Side-chain swaps in a minibinder against molybdenum cofactor biosynthesis protein B

This site on bacterial molybdenum cofactor biosynthesis protein B posed a mixed chemical problem. Backbone groups along a strand and several hydrophobic side chains lay among loops and helices rich in charge, so a binder had to cover nonpolar surface while compensating any polar groups it took out of water. All structures and outcomes here were computed, and none came from a binding measurement.

Target sequence: MKYKVAIITVSDKSSKGQREDLSGKVIEDMVSSWAEVISYKIVPDEKDLIKKAIIDELDKVDLILTNGGTGLHPRDVTPDATLEIIEKEVPGIAEAMRLVGLAKTKTAMLSRAVAGIKGKTLVINLPGSPKAVRECLEVIIDALPHAIDKLKGDPSECSR

Starting binder, 92 residues: SPNSLEANLEELEEVDDEEERELYRRVPPRLRGYIATTVAVMGNLSPEEKEKYYRILLRLVLKGMERMKELGADYFDVIFPFRGREYTIILR

Computed backbone of the complex, before any changes:
Amino acid sequence: MKYKVAIITVSDKSSKGQREDLSGKVIEDMVSSWAEVISYKIVPDEKDLIKKAIIDELDKVDLILTNGGTGLHPRDVTPDATLEIIEKEVPGIAEAMRLVGLAKTKTAMLSRAVAGIKGKTLVINLPGSPKAVRECLEVIIDALPHAIDKLKGDPSECSR
Amino acid sequence: SPNSLEANLEELEEVDDEEERELYRRVPPRLRGYIATTVAVMGNLSPEEKEKYYRILLRLVLKGMERMKELGADYFDVIFPFRGREYTIILR
Repeated sequence: MKYKVAIITVSDKSSKGQREDLSGKVIEDMVSSWAEVISYKIVPDEKDLIKKAIIDELDKVDLILTNGGTGLHPRDVTPDATLEIIEKEVPGIAEAMRLVGLAKTKTAMLSRAVAGIKGKTLVINLPGSPKAVRECLEVIIDALPHAIDKLKGDPSECSR
Repeated sequence: SPNSLEANLEELEEVDDEEERELYRRVPPRLRGYIATTVAVMGNLSPEEKEKYYRILLRLVLKGMERMKELGADYFDVIFPFRGREYTIILR
């Protein structure tokens, strides 16, 4: 597969064996036709561990998809961890997910998800539930190969 | 990396019932749960395969706990490739 992906599930319950990671499985299923998931991690809702998990993948993958920790709960810190790592926000990605989510439920406005760039890696925060993950990915997934190509310097361009 | 342990699960010896009982007692419940959740996402494993790799991961996690203690490390990664994908269990 041309594109390499890491999945990072942020869940206190999954990291203790109290909940199966159905959302991570949805992500894997939806990207498998065009990308290779080469790394899969489950981490608790702790900012330092989320940051470590993201940092450890930056040189290995083109795309990091996190799920969980994007709401208003005091332990929801995935966007905060992500903002401490990324060099540039790509605000249109999160905006598109919220805009389409609002058509389904008003609580979509409460998402704190972000998307951004560190080096040549795109990092995108997805929601915690399997249904919300599917809905959010459906909005953005067709743009992801092009976004990664742009970030890596379009492979079709001649090298000088 | 000094703060990690890498192992290919398919190359490791199986854990028999006697060893499993000792490992189960020494690995904390939180980490036993973490192992179980990780095994659940390692593909379409049979119940027998899930039990087999759960036991091997108990052994690896215990080794990681001992190495983390020896190093005085805040975090320690147990990393294992399995059927074309890398998995990580983070110890702290």

The binder met the target through its second helix and its second and third strands. Each round made swaps in the best binder so far, the reference, and they were carried forward only if the variant ranked higher.

Round 1 was Y34V+A40Y+R85N. Binder Tyr34 lay against target Ser15 and Ile42, Ala40 grazed target Lys25, and Arg85 bonded to target Glu28 and the Val37 backbone. The variant was predicted to rank far below the reference. It could not be placed reliably, perhaps because two anchoring side chains were shortened at once.

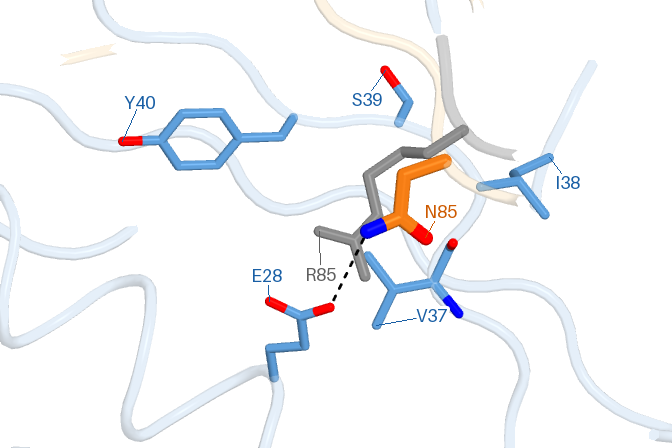
R85N, with the old side chain gray, the new one orange, and target residues including Glu28 and Val37 blue. These views use one predicted model apiece and draw its polar contacts as dashes; a bond that most other predictions lack is treated as absent in the text.

Round 2 tried Y75Q+R85K+Y87W on the binder's strands. Tyr75 covered target Leu49 and Lys52, Arg85 paired with target Glu28, and Tyr87 met target Tyr40. According to the prediction, the binder became much worse at holding the target. No dependable arrangement emerged. Lysine kept the charge but lacked arginine's broad hydrogen-bonding group, though either tyrosine swap could have mattered as much.

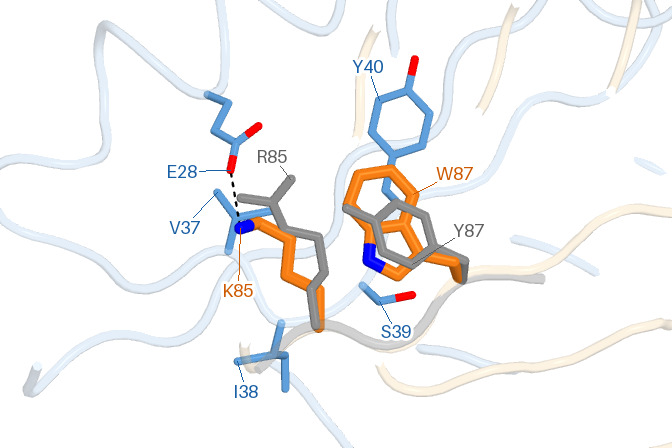
R85K and Y87W beside target Glu28, Val37 and Tyr40.

Round 3 was Y34L+Y87I. Binder Tyr34 hydrogen-bonded to the target's Ile42 backbone, and Tyr87 rested on target Tyr40. The computed interface was far better than the reference's, and both swaps were kept. The binder shifted, setting Leu34 against target Ser11 and Ile42 and Thr37 against target Asp21, while Ile87 made little contact. Leucine may have let the helix seat better, but its effect was not isolated.

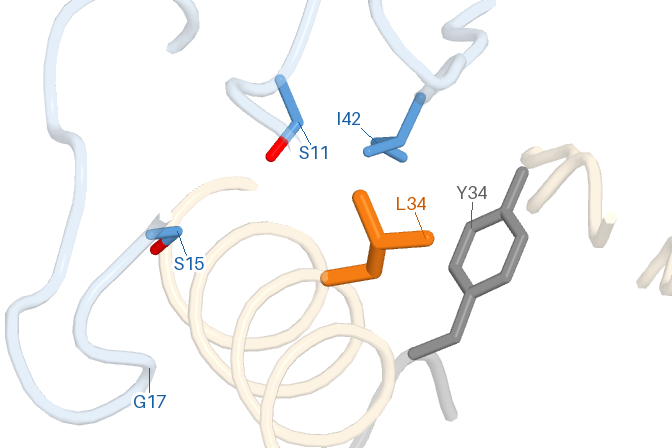
Y34L among target Ser11, Ser15 and Ile42.

Round 4 combined G33S+V41A+Y75W. Binder Gly33 skimmed target Gly17, Val41 sat on target Gly24 and Tyr40, and Tyr75 on target Leu49 and Lys52. The variant lost much of its predicted affinity. Its placement was uncertain, but alanine may have left a gap, or the larger residues may have crowded the surface.

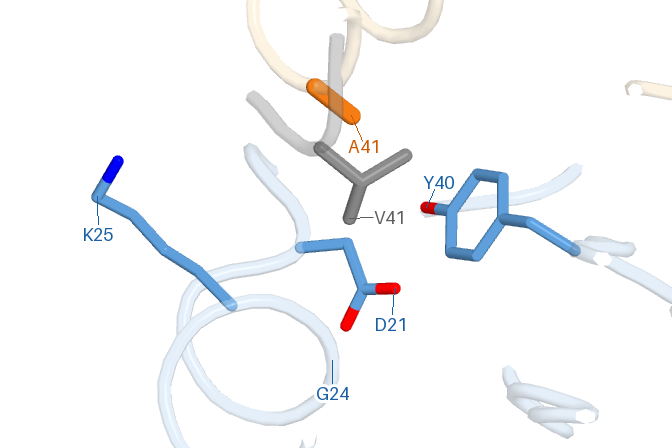
V41A near target Gly24 and Tyr40.

Round 5 was T37Y+V41F+R92N. Binder Thr37 touched target Asp21 and Ile42, Val41 touched target Gly24 and Tyr40, and the terminal Arg92 formed salt bridges with target Glu46 and Asp48. The modelled interaction was strongly disfavoured. Tyr37 lay along the target loop from Gly17 to Glu20 and Phe41 reached target Lys25, but Asn92 kept only target Leu49. The added aromatic contact apparently could not offset the lost charge pairs, or was itself a poor fit.

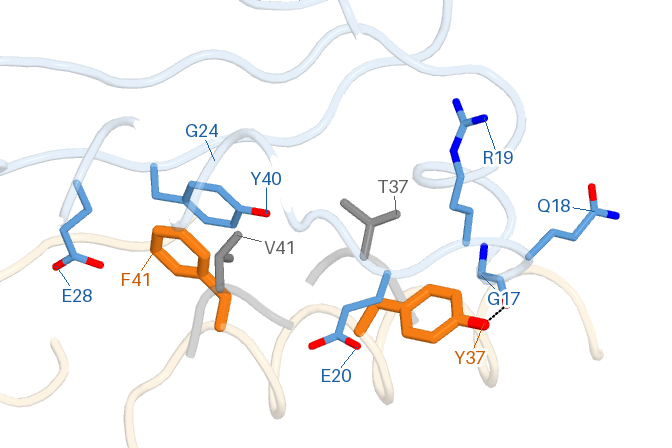
T37Y and V41F with target Gly17 to Glu20, Gly24 and Tyr40.

Round 6 tried G33R+A40Y+I90D. Binder Gly33 and Ala40 faced target Gly17 and Glu20, while Ile90 paired its backbone with target Ile42 and covered target Val43, Pro44 and Leu49. The prediction ranked this variant far below the reference. It gave no trustworthy complex. A carboxylate on that nonpolar patch was probably costly, as extra bulk on the helix may have been.

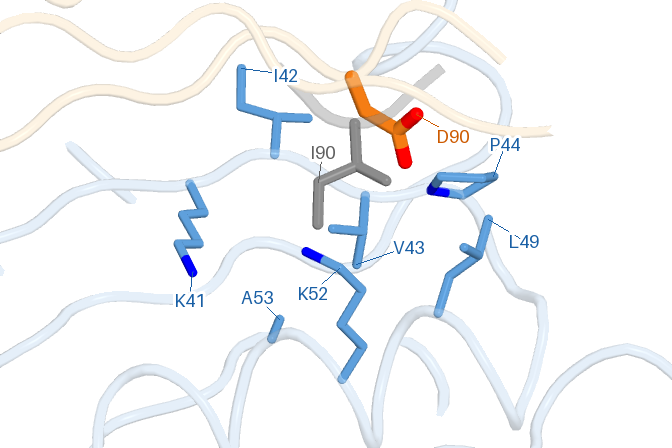
I90D beside target Val43, Pro44 and Leu49.

Round 7 was T38S+E86D. Binder Thr38 leaned on target Ile42, and Glu86 made backbone hydrogen bonds with target Ile38 and Tyr40. By the prediction, the binder held the target about as well as before, so the reference stayed. Ser38 nearly lost its contact, while Asp86 kept the strand pairing, suggesting that neither trimmed carbon had contributed much.

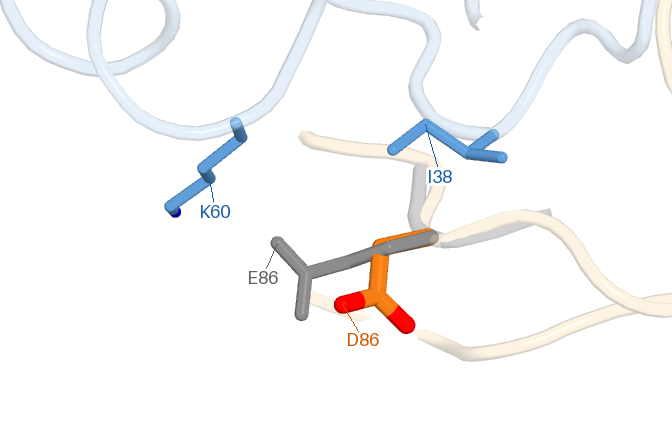
E86D with target Ile38 and Lys60.

Round 8 tried E86R+I87Y. Binder Glu86 paired with the target strand, and Ile87 only brushed target Tyr40 and Ile42. The predicted interface was better than the reference's, and both swaps were carried forward. In a shifted complex, Arg86 added a hydrogen bond to target Ser39 and a salt bridge to target Glu57, despite target Lys60 nearby. The restored Tyr87 settled on target Tyr40. Either change could explain the gain.

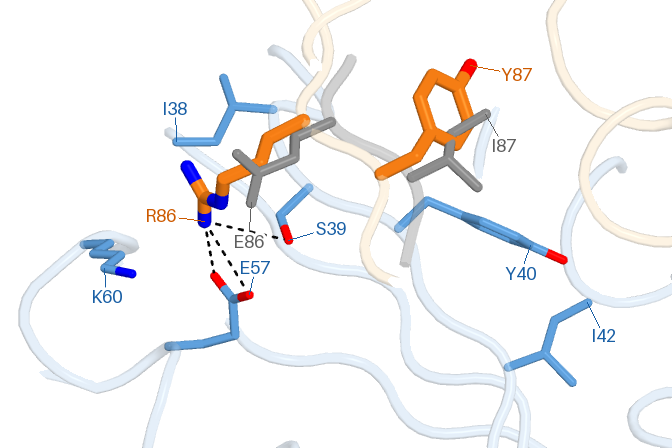
E86R and I87Y with target Ser39, Tyr40, Glu57 and Lys60.

Round 9 was R85N+T88E+R92M. Binder Arg85 engaged target Glu28 and Val37 to Ser39, Thr88 lay on target Lys41, and Arg92 on target Leu49. Predicted affinity fell sharply. No reliable complex was found, as in both earlier rounds that replaced Arg85, which made its loss the leading suspect.

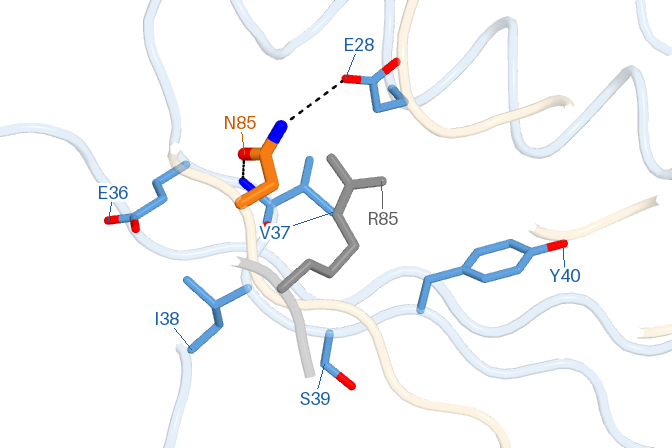
R85N near target Glu28 and Val37 to Ser39.

Round 10 put R30W+G33W+T37L on the binder's helix. Arg30 touched target Lys16, Gly33 skirted the same loop, and Thr37 hydrogen-bonded to the target's Ser14 backbone. Interaction was predicted to be disfavoured. The binder moved, with Trp30 on target Lys13, Trp33 on target Gly17 and Leu37 on target Ile42. The bulk may have displaced the helix, and leucine could not replace the hydroxyl's bond.

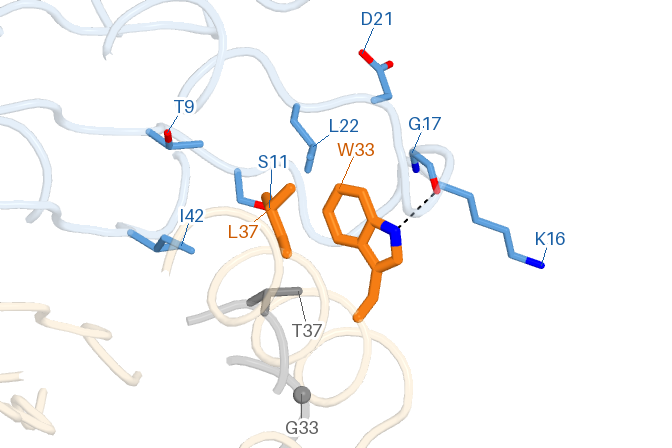
T37L and G33W with target Gly17, Asp21 and Ile42.

Round 11 was R86D+I90W. Binder Arg86 reached target Ser39 and Glu57, and Ile90 now touched target Lys52. The variant was computed to rank far below the reference. Asp86 kept only its backbone bonds, while Trp90 bonded to the target's Ile42 backbone and covered target Val43, Pro44 and Leu49. Aspartate had been tolerated in place of glutamate, so the cost may have lain in losing arginine or accommodating tryptophan.

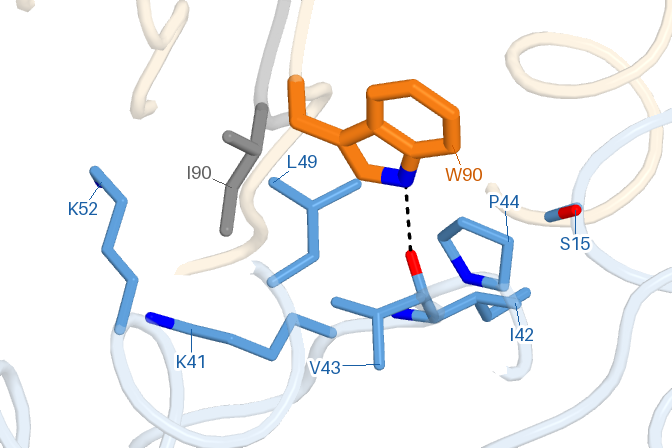
I90W beside target Ile42, Val43, Pro44 and Leu49.

Round 12 tried A40V+R92P. Binder Ala40 just reached target Lys25, and Arg92 rested on target Leu49. The model made this binder worse at holding the target. Val40 met target Glu20 and Leu22, and Pro92 met target Pro44. The binder shifted, giving Arg30 salt bridges to target Asp45 and Glu46 but pulling Thr37 off target Ser14, possibly a poor trade.

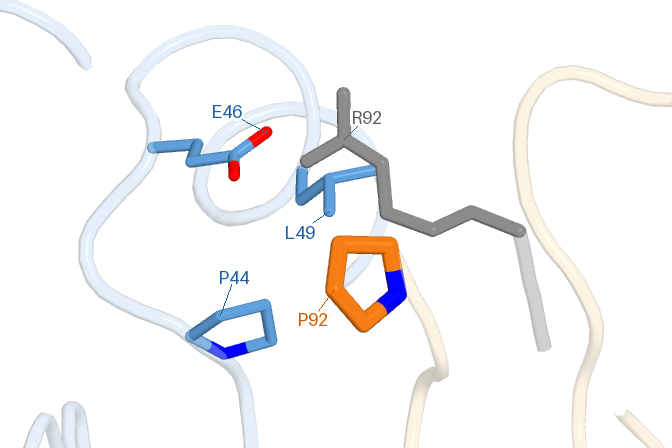
R92P with target Pro44, Glu46 and Leu49.

Round 13 was R30Y+Y87F. Binder Arg30 lay against target Lys16, and Tyr87 against target Tyr40. The computed interface was far worse than the reference's. Phe87 kept its partner, but Tyr30 hardly engaged the loop and Thr37 lost target Ser14. A loosened helix seemed plausible, although the missing hydroxyl at binder position 87 could also have counted.

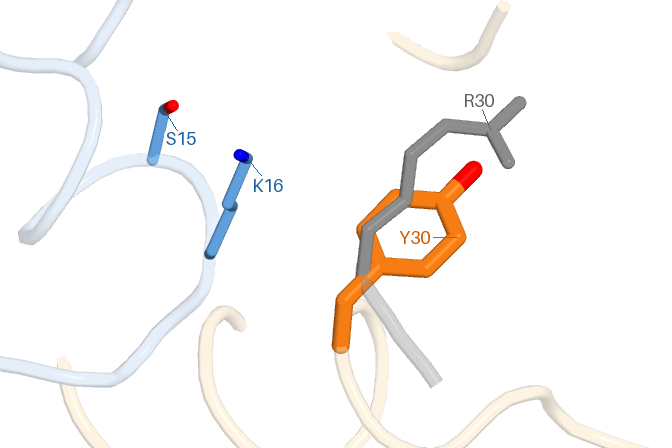
R30Y near target Ser15 and Lys16.

Round 14 combined T38I+T88E. Binder Thr38 grazed target Ile42, while Thr88 paired its backbone with target Tyr40 and touched target Lys41. The variant lost predicted affinity. Ile38 added little, and Glu88 formed a salt bridge with target Lys41 but sat near target Asp56 and Glu57. Repulsion from those acids may have outweighed the new pair.

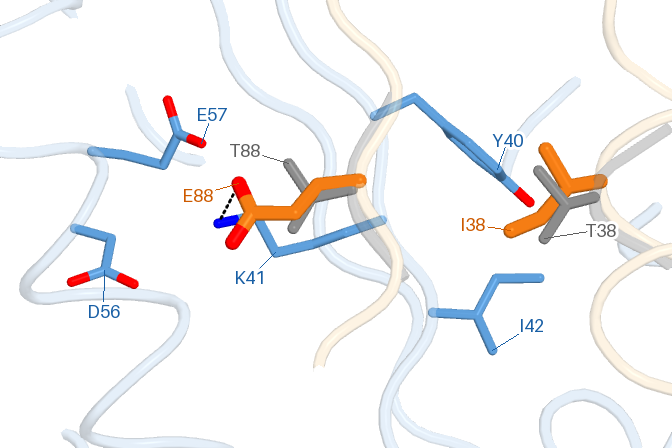
T88E and T38I with target Lys41, Ile42, Asp56 and Glu57.

Round 15 was L34W+P47E+I79V. Binder Leu34 touched target Ser15 and Ile42, whereas Pro47 in the third helix and Ile79 in the second strand had no consistent partner. The modelled interaction was favoured, and all three swaps were kept. As the binder shifted, Trp34 hydrogen-bonded to target Ser11 and spread over target Ile42, Val43 and Pro44. The indole, offering both a donor and a broad face, was the likeliest cause, though the other swaps could have acted indirectly.

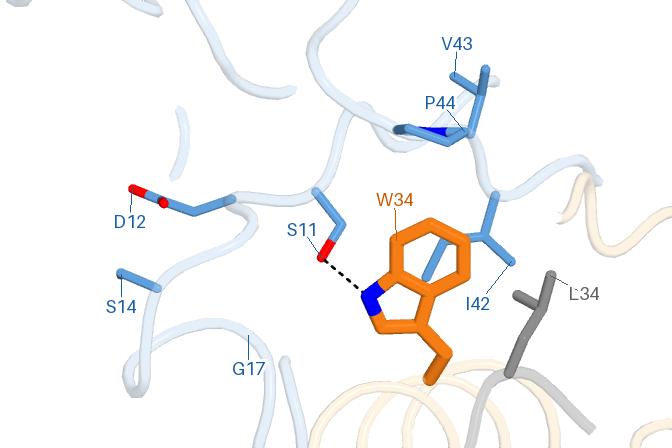
L34W among target Ser11, Ile42, Val43 and Pro44.

Round 16 tried V41K+R92Y. Binder Val41 sat on target Gly24 and Tyr40, and Arg92 once more bridged target Glu46 and Asp48. The prediction placed the variant far below the reference. Lys41 paired with target Glu28 and Tyr92 covered target Pro44 and Leu49, but the binder moved and Trp34 lost its hydrogen bond. One new salt bridge probably could not repay that loss and the two broken at the terminus.

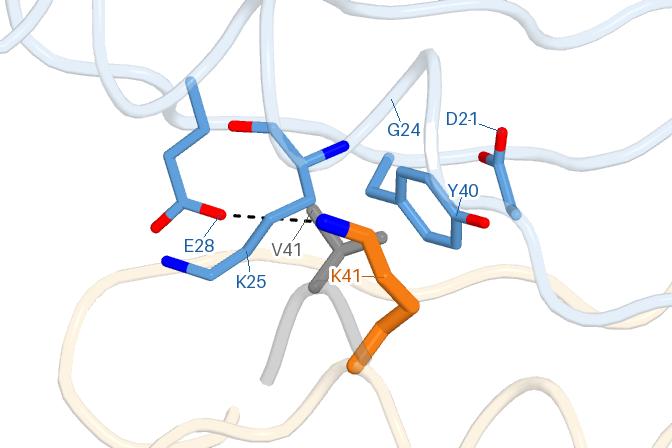
V41K beside target Gly24, Glu28 and Tyr40.

Round 17 was T37Y+R85K. Binder Thr37 hydrogen-bonded to the target backbone at Asp21, and Arg85 did so at Val37. The binder was predicted to hold the target less well. Tyr37 kept the packing and Lys85 the salt bridge to target Glu28, but both backbone bonds were gone, suggesting that bulk and charge were incomplete substitutes.

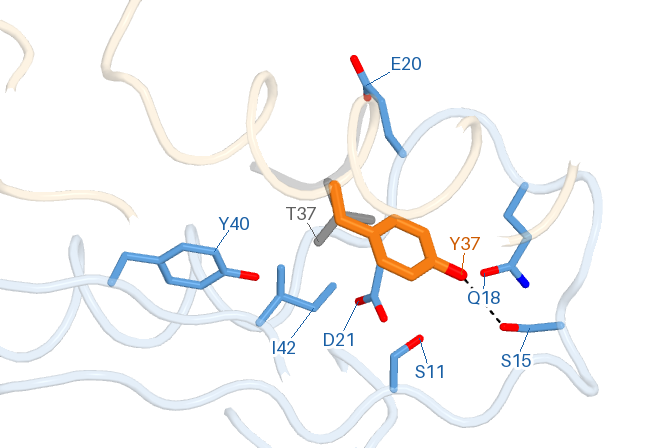
T37Y near target Asp21 and Ile42.

The best design came from round 15. It differed from the start by Y34W+P47E+I79V+E86R and ranked far above it, with a confidently predicted interface.

Final binder: SPNSLEANLEELEEVDDEEERELYRRVPPRLRGWIATTVAVMGNLSEEEKEKYYRILLRLVLKGMERMKELGADYFDVVFPFRGRRYTIILR

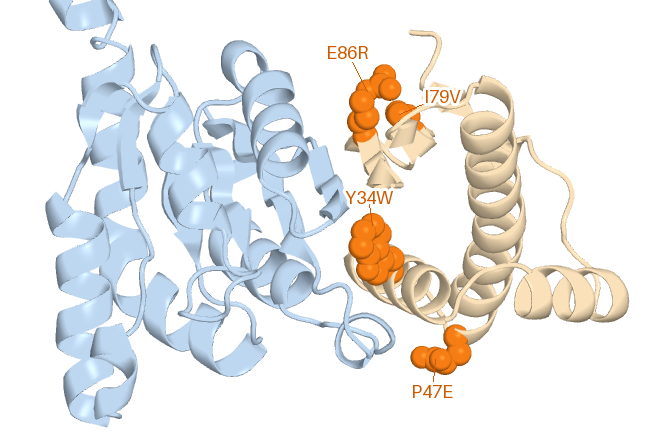
The final complex, with the target pale blue, the binder pale orange and side chains that differ from the start as orange spheres.

The predictions favoured a binder strand paired with target Ile38, Tyr40 and Ile42 through the backbone of positions 86, 88 and 90. Along it they favoured Arg85 for target Glu28 and the Val37 backbone, Arg86 together with Tyr87, the latter on target Tyr40, a neutral Thr88, an aliphatic Ile90, and Arg92 for target Glu46 and Asp48. On the helix they favoured Trp34 between target Ser11 and Pro44, a small hydrogen-bonding Thr37 and a compact, nonpolar Val41, while the neighbouring strand kept Tyr75 on target Leu49 and Lys52.

Because swaps always came in groups, these individual preferences remained inferences. The predictions argued against replacing the binder's arginines at 30, 85 or 92, putting acids at 88 or 90, and adding bulk at 33, 37, 40 or 41.